# Shaping a nanobody against an R3H domain-containing protein

The target is an R3H domain-containing protein from Gongylonema pulchrum, possibly a single domain of it: MHKNAKDRHMLLQLEEHMIKLVKDPERNSQKFPAMSSYNRMLVHRVAAFFGLDHNVDQNGTAVVVNKTSHTRLFWTCL

The starting nanobody, numbered sequentially rather than by an antibody scheme: QVQLQESGGGLVQAGGSLRLSCAASGNLIDLLIMGWYRQAPGKEREFVAAIGFTGYANYADSVKGRFTISRDNAKNTVYLQMNSLKPEDTAVYYCASGMGDYWGQGTQVTVSS

Predicted starting complex, target first:
Amino acid sequence: MHKNAKDRHMLLQLEEHMIKLVKDPERNSQKFPAMSSYNRMLVHRVAAFFGLDHNVDQNGTAVVVNKTSHTRLFWTCL
Amino acid sequence: QVQLQESGGGLVQAGGSLRLSCAASGNLIDLLIMGWYRQAPGKEREFVAAIGFTGYANYADSVKGRFTISRDNAKNTVYLQMNSLKPEDTAVYYCASGMGDYWGQGTQVTVSS
């Protein structure tokens, strides 16, 4: 599907940003640019894989992810 | 719907190598993080390795340096190269995706001494 190529690119970039955040001991959060409701849903789904909190800003257009005590690069248990 | 099909298991002598494959289909978000788990008879399932779309990989300590996970994003296929195999690597190996929500049926790996 044509949608898969755009989604694949977006997911790859989101994963890169999440990995960089998780690995950076100096940062606890990442704000993403304003984006469509569909792309915000992708941010929410990727953030969940890393155990990050994910909230929208006051305008409801940008997602902010935050480290938690459960944040990890990949989950290792079932 | 996610479908995962493992292949490449078999019998091998200690010190040998095997390469497992997992062909996957489904929604791309559900295939973002894929990995391998294993379960020996009478033991709990244990994590082996996981890999994301970027190729960033994570390994259990027991397999580091011996196993390599890789993926071909164009084919939605994940591989586990297992080198320097030991009898304690004997298990059913499962491909998994999502947050552990999707599992293959498993492929048997038997390492004889």

All structures and binding outcomes here are predictions, with no experimental measurements behind them.

## The CDR1 and CDR2 surface

The first step is I51W, in CDR2, where Ile51 only grazes the target's Phe74. After this swap, the binder is predicted to show a large loss in affinity relative to the parent sequence, meaning the best design so far. No reliable complex emerges. Position 51 usually faces into the nanobody fold, so tryptophan may distort the loop's support.

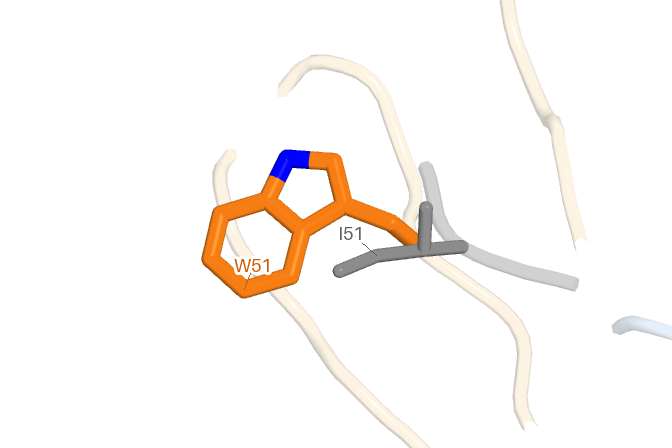
I51W, with the old side chain gray and the new one orange; target residues, blue in close-ups, are too distant to appear here. Only one of the repeated predictions is pictured each time, with dashes for its possible hydrogen bonds; only those that persist from model to model count as bonds in the text.

Next comes I33N+F53K. Ile33 in CDR1 lies against the target's Phe49, Phe74 and Trp75, while Phe53 in CDR2 meets target Arg8 and Leu11 and hydrogen-bonds through its backbone to Glu15. The computed binding call is a large loss. The model finds no convincing placement, plausibly because two hydrophobic contacts turn polar, though neither swap can be blamed alone.

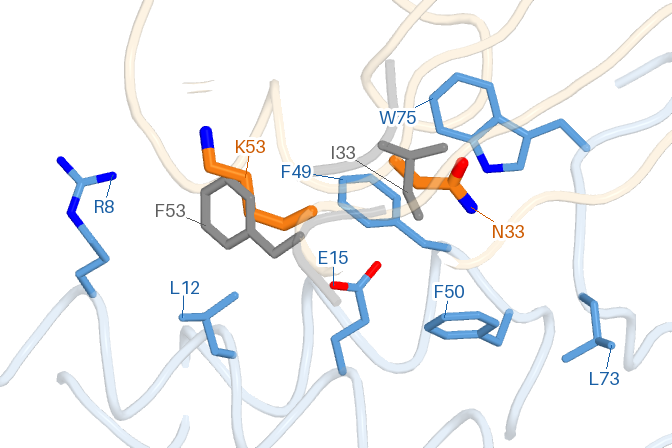
I33N+F53K with target Arg8, Leu12, Glu15, Phe49, Phe50, Leu73 and Trp75.

D30E+D101E lengthens two acidic side chains. Asp30 in CDR1 forms a salt bridge with the target's Arg45, and Asp101 in CDR3 has no stable partner. In summary, the prediction is an improvement, and both swaps enter the parent sequence. Glu30 keeps the bridge and Glu101 remains unpaired. Binder Leu32 gains target Leu11, and framework Tyr37 gains packing and a hydrogen bond with target Cys77, while some contacts with target Phe49 and Phe74 lapse. A longer bridge may let the binder settle differently, but the swaps are not tested separately.

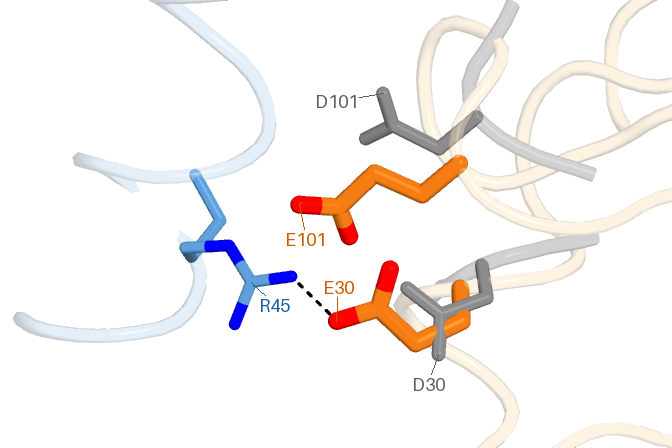
D30E+D101E with target Arg45.

I33L exchanges isomers at a position now touching the target's Phe49 and Trp75. After it, the binder is expected to lose much affinity relative to the parent sequence. Leu33 keeps only Trp75, and neighboring Leu32 loses target Val46. Isoleucine's branch near the backbone probably fits this aromatic patch in a way that hydrophobicity alone cannot reproduce.

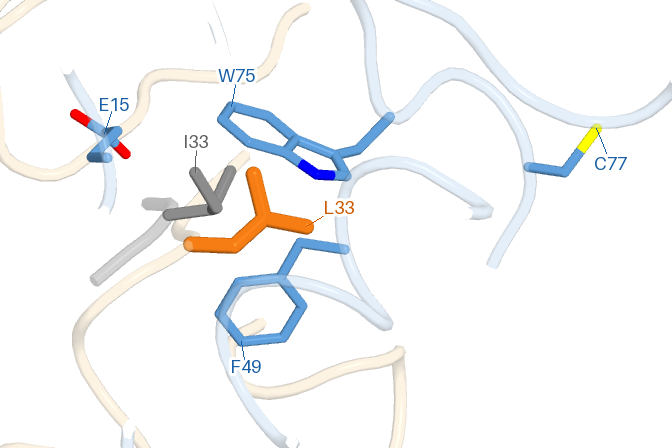
I33L with target Glu15, Phe49, Trp75 and Cys77.

## Around the target's Arg45 and Phe49

M99Y alters CDR3, where Met99 rests on the target's Phe49. The modelled binding call is a large loss. Tyr99 retains that contact and adds a hydrogen bond to the backbone of target Arg45. However, binder Gly100 loses its backbone bond to target Cys77, and binder Phe47 leaves target Phe74. A rigid ring may displace neighbors that flexible methionine accommodates.

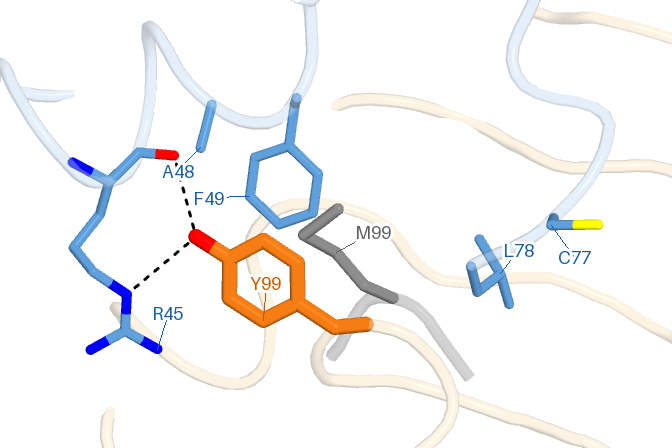
M99Y with target Arg45, Ala48, Phe49, Cys77 and Leu78.

E30R+L32R puts two arginines into CDR1, where Glu30 pairs with target Arg45 and Leu32 sits among target Leu11, Val46 and Phe49. The predicted result is a severe setback, with no dependable bound structure. Likely causes are repulsion from Arg45 and a charge forced into a hydrophobic patch, in unknown proportions.

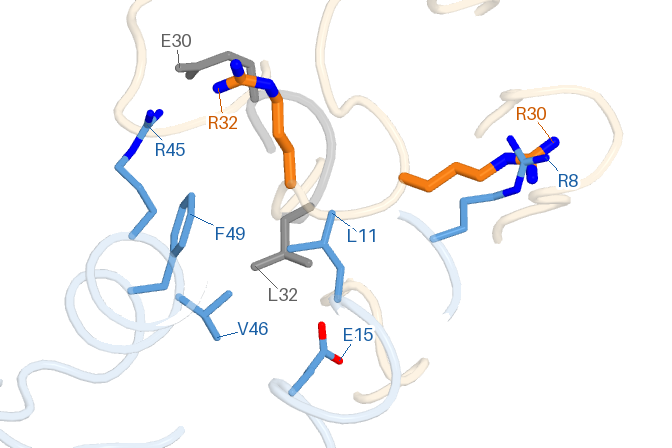
E30R+L32R laid onto the parent's pose, with target Arg8, Leu11, Glu15, Arg45, Val46 and Phe49.

L32F+G52D enlarges that same leucine and adds an acid at CDR2's Gly52, which lightly brushes target Glu15 and Trp75. After these swaps, predicted affinity falls far below that of the parent sequence. The binder cannot be placed with confidence. Phenylalanine may crowd its site, aspartate may repel Glu15, or both.

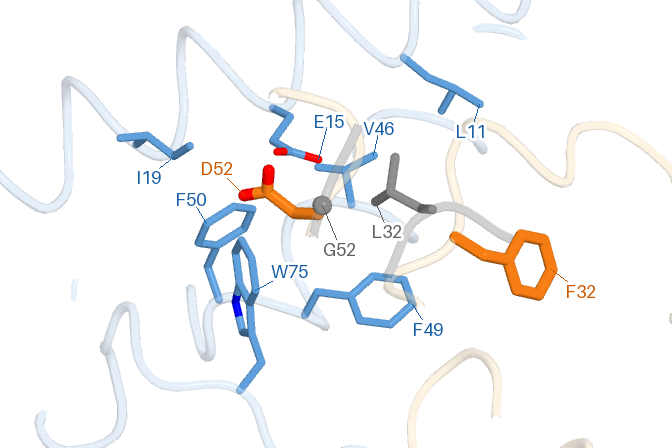
L32F+G52D laid onto the parent's pose, with target Leu11, Glu15, Ile19, Val46, Phe49, Phe50 and Trp75.

## Along the target's N-terminal helix

L28I moves a branch point in CDR1, where Leu28 spans the target's Asn4, Asp7 and Arg8. The computed binding call is a loss. Ile28 touches only Arg8, and binder Tyr37 lets go of target Cys77. Leucine, branching farther from the backbone, seems better shaped to cover this helical turn.

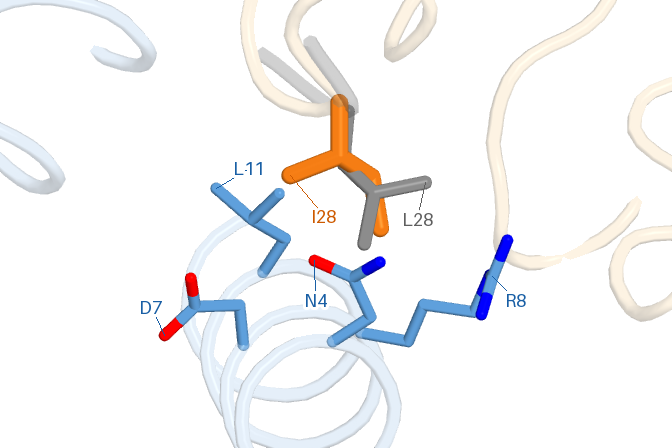
L28I with target Asn4, Asp7, Arg8 and Leu11.

Y56F removes the hydroxyl from a CDR2 ring that contacts target Ile19, Leu73 and Trp75. In summary, this is a predicted setback. Phe56 meets target Ile19, Lys23, Leu73 and Phe74, but leaves Trp75, and binder Tyr37 loses hydrogen bonds to the target backbone at Cys77 and Leu78. The hydroxyl may help orient the ring, though the local contacts offer no clear explanation.

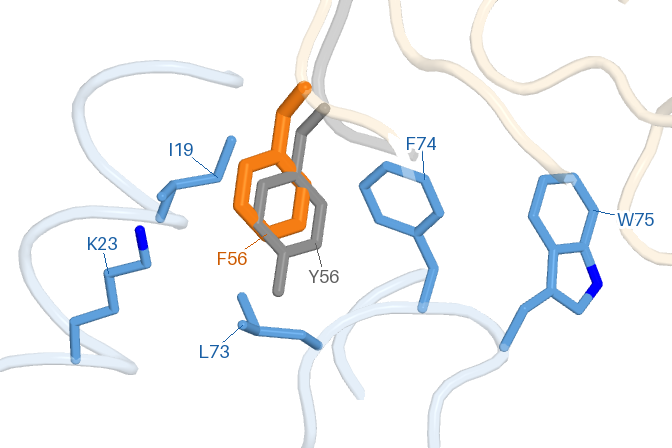
Y56F with target Ile19, Lys23, Leu73, Phe74 and Trp75.

T54I replaces a CDR2 threonine that lies against target Glu15 and Glu16 and hydrogen-bonds to Glu15 through both side chain and backbone. After the swap, the binder is predicted to show a large drop in affinity. Ile54 keeps the backbone bond and extends its packing to target Leu12 and Ile19, but the side-chain bond is gone. Extra packing apparently cannot repay a carboxylate for losing its hydroxyl partner.

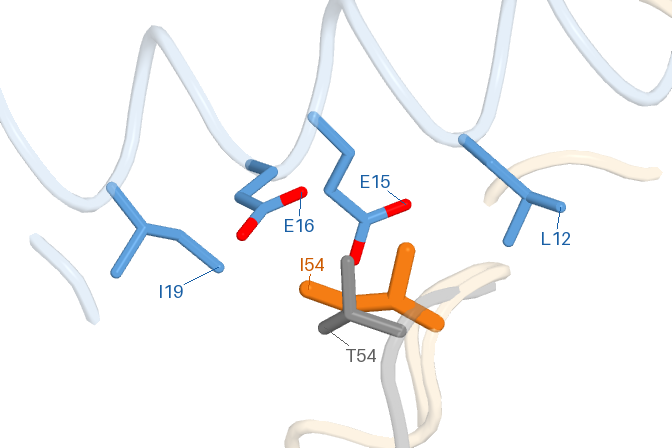
T54I with target Leu12, Glu15, Glu16 and Ile19.

F53H+Y59L changes two CDR2 aromatics: Phe53 leans on target Arg8 and Leu11, while Tyr59 hardly reaches target Phe74. The modelled call is a large loss of binding. His53 keeps Arg8 and the backbone bond to target Glu15 but trades Leu11 for Leu12, and Leu59 makes no lasting contact. The more polar histidine may cover the helix poorly, although the swap at 59 could also matter.

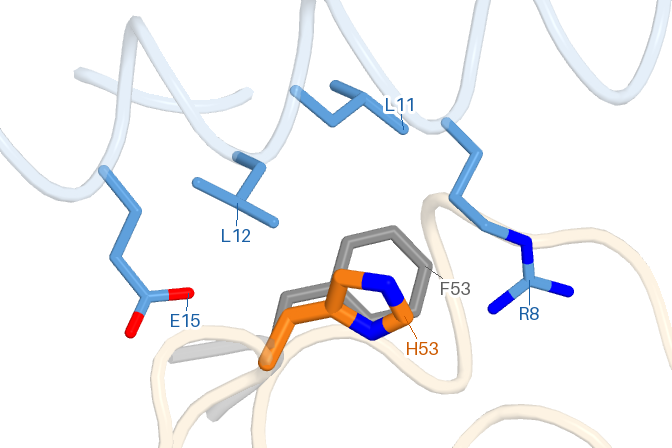
F53H with target Arg8, Leu11, Leu12 and Glu15.

## The target's C-terminal loop and its surroundings

G100P stiffens CDR3 at a glycine that shares a backbone hydrogen bond with target Cys77. The prediction amounts to an improvement, and Pro100 joins the parent sequence. The bond disappears, as do binder Tyr37's contacts with Cys77, but Pro100 and Tyr37 both now press against target Trp75. Binder Ile29 and Ile33 regain target Phe49 and Phe74, respectively. Proline probably helps enclose the tryptophan while reducing the flexibility lost on binding.

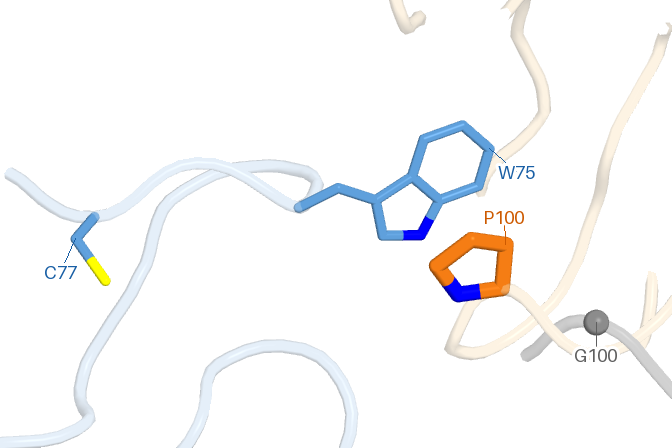
G100P with target Trp75 and Cys77.

M34V shortens a CDR1 residue in marginal contact with target Trp75. After it, the binder is expected to have lower affinity than the parent sequence. Val34 is just as marginal, while binder Tyr56 loses target Lys23 and binder Asn58 loses a hydrogen bond to the backbone of target Leu73. Position 34 normally points into the nanobody core, so the effect is probably indirect.

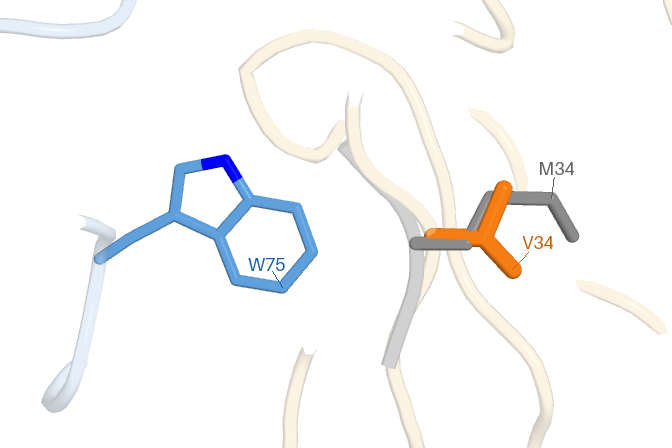
M34V with target Trp75.

T54L+G98D changes the threonine bonded to target Glu15 and a CDR3 glycine whose backbone bonds to target Trp75. The computed binding call is a large loss, and no trustworthy complex forms. Leucine lacks the hydroxyl, as isoleucine does, and aspartate may crowd the tryptophan, but their effects cannot be separated.

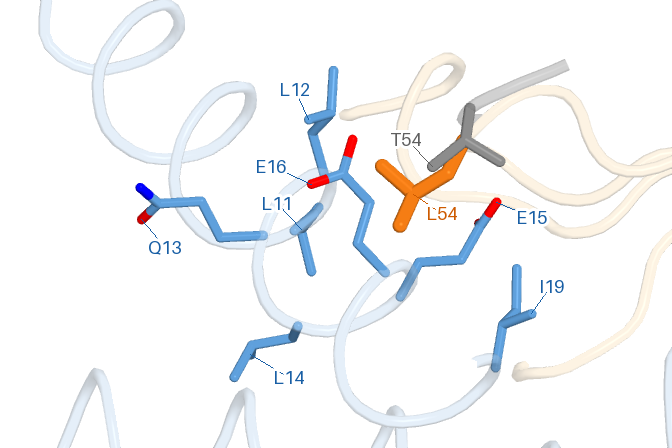
T54L laid onto the parent's pose, with target Leu11, Leu12, Gln13, Leu14, Glu15, Glu16 and Ile19.

## CDR1 against the helices and loop

L32Y replaces the leucine now touching target Val46 and Phe49. In summary, the model predicts a major setback. Tyr32 keeps both contacts and adds packing and a hydrogen bond with target Glu15, yet binder Ile29, Tyr37 and Tyr56 lose their packing with target Phe49, Trp75 and Lys23, respectively. The ring may wedge the surfaces apart, consistent with the earlier variants carrying phenylalanine or arginine here.

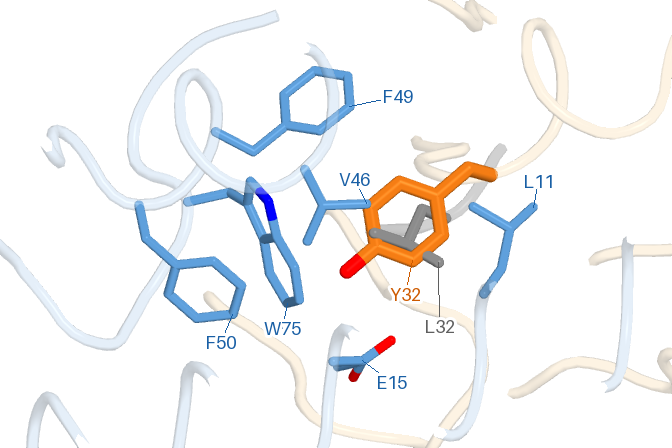
L32Y with target Leu11, Glu15, Val46, Phe49, Phe50 and Trp75.

G35I adds a branched side chain where Gly35 just skims target Trp75. After this swap, modelled affinity is far below the parent's. Ile35 finds no steady partner, binder Ile33 loses target Phe74, and binder Tyr37 loses Trp75. Glycine probably leaves room that the target's loop needs.

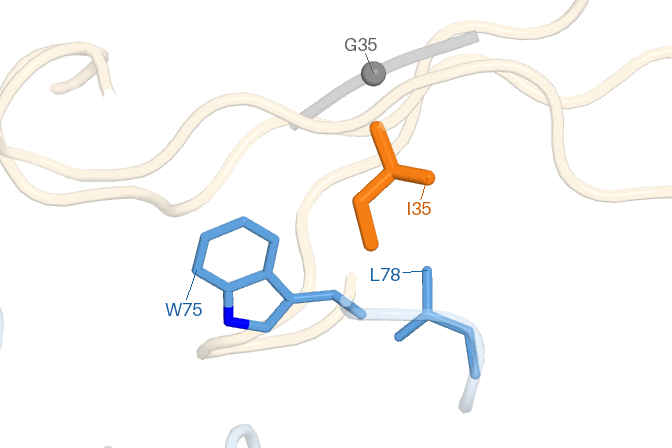
G35I with target Trp75 and Leu78.

I29V trims one carbon from a residue contacting target Leu11, Arg45 and Phe49. The predicted binding call is a gain, and the swap is kept. Val29 holds Leu11 and Arg45 and exchanges Phe49 for target Leu42. Binder Leu32 adds target Leu11 and Glu15, and binder Glu101 now forms a salt bridge with target Arg45, although Tyr56 loses its hydrogen bond to target Lys23. The smaller side chain may let the loops seat more closely.

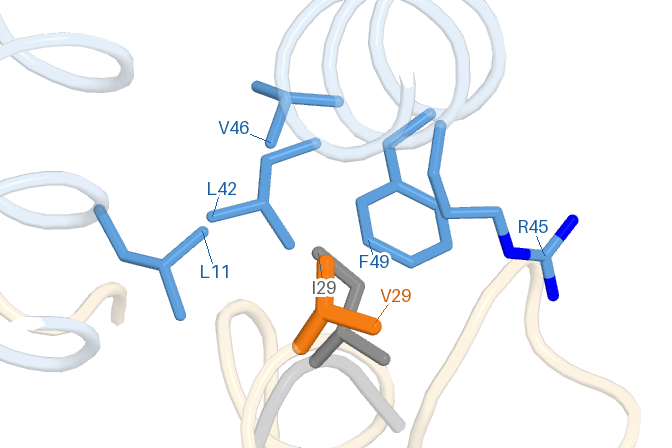
I29V with target Leu11, Leu42, Arg45, Val46 and Phe49.

## The whole interface

The best design carries I29V+D30E+G100P+D101E and is predicted to bind far better than the start: QVQLQESGGGLVQAGGSLRLSCAASGNLVELLIMGWYRQAPGKEREFVAAIGFTGYANYADSVKGRFTISRDNAKNTVYLQMNSLKPEDTAVYYCASGMPEYWGQGTQVTVSS

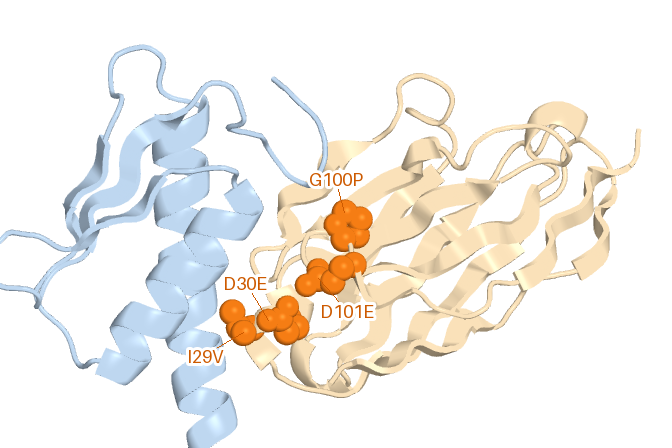
The final complex, with the target pale blue, the binder pale orange and side chains that differ from the start as orange spheres.

The predictions favor closely fitted aliphatic side chains in CDR1: Leu28, Val29 and Leu32 against the target's helices, and Ile33 against its Phe49, Phe74 and Trp75. They favor glutamates at binder positions 30 and 101 around target Arg45. In CDR2, they favor Thr54's hydroxyl for target Glu15, flanked by aromatic Phe53 and Tyr56. In CDR3, flexible Met99 suits target Phe49, while Pro100 joins framework Tyr37 and Phe47 around target Trp75.

They disfavor added bulk at binder positions 32, 35 and 51, valine at 34, and even isomer swaps at 28 and 33. Charges at hydrophobic contacts also fare poorly, though only paired swaps test this. Above all, they favor preserving the overall fit, since a new hydrogen bond or extra packing at one position often comes at the cost of contacts elsewhere.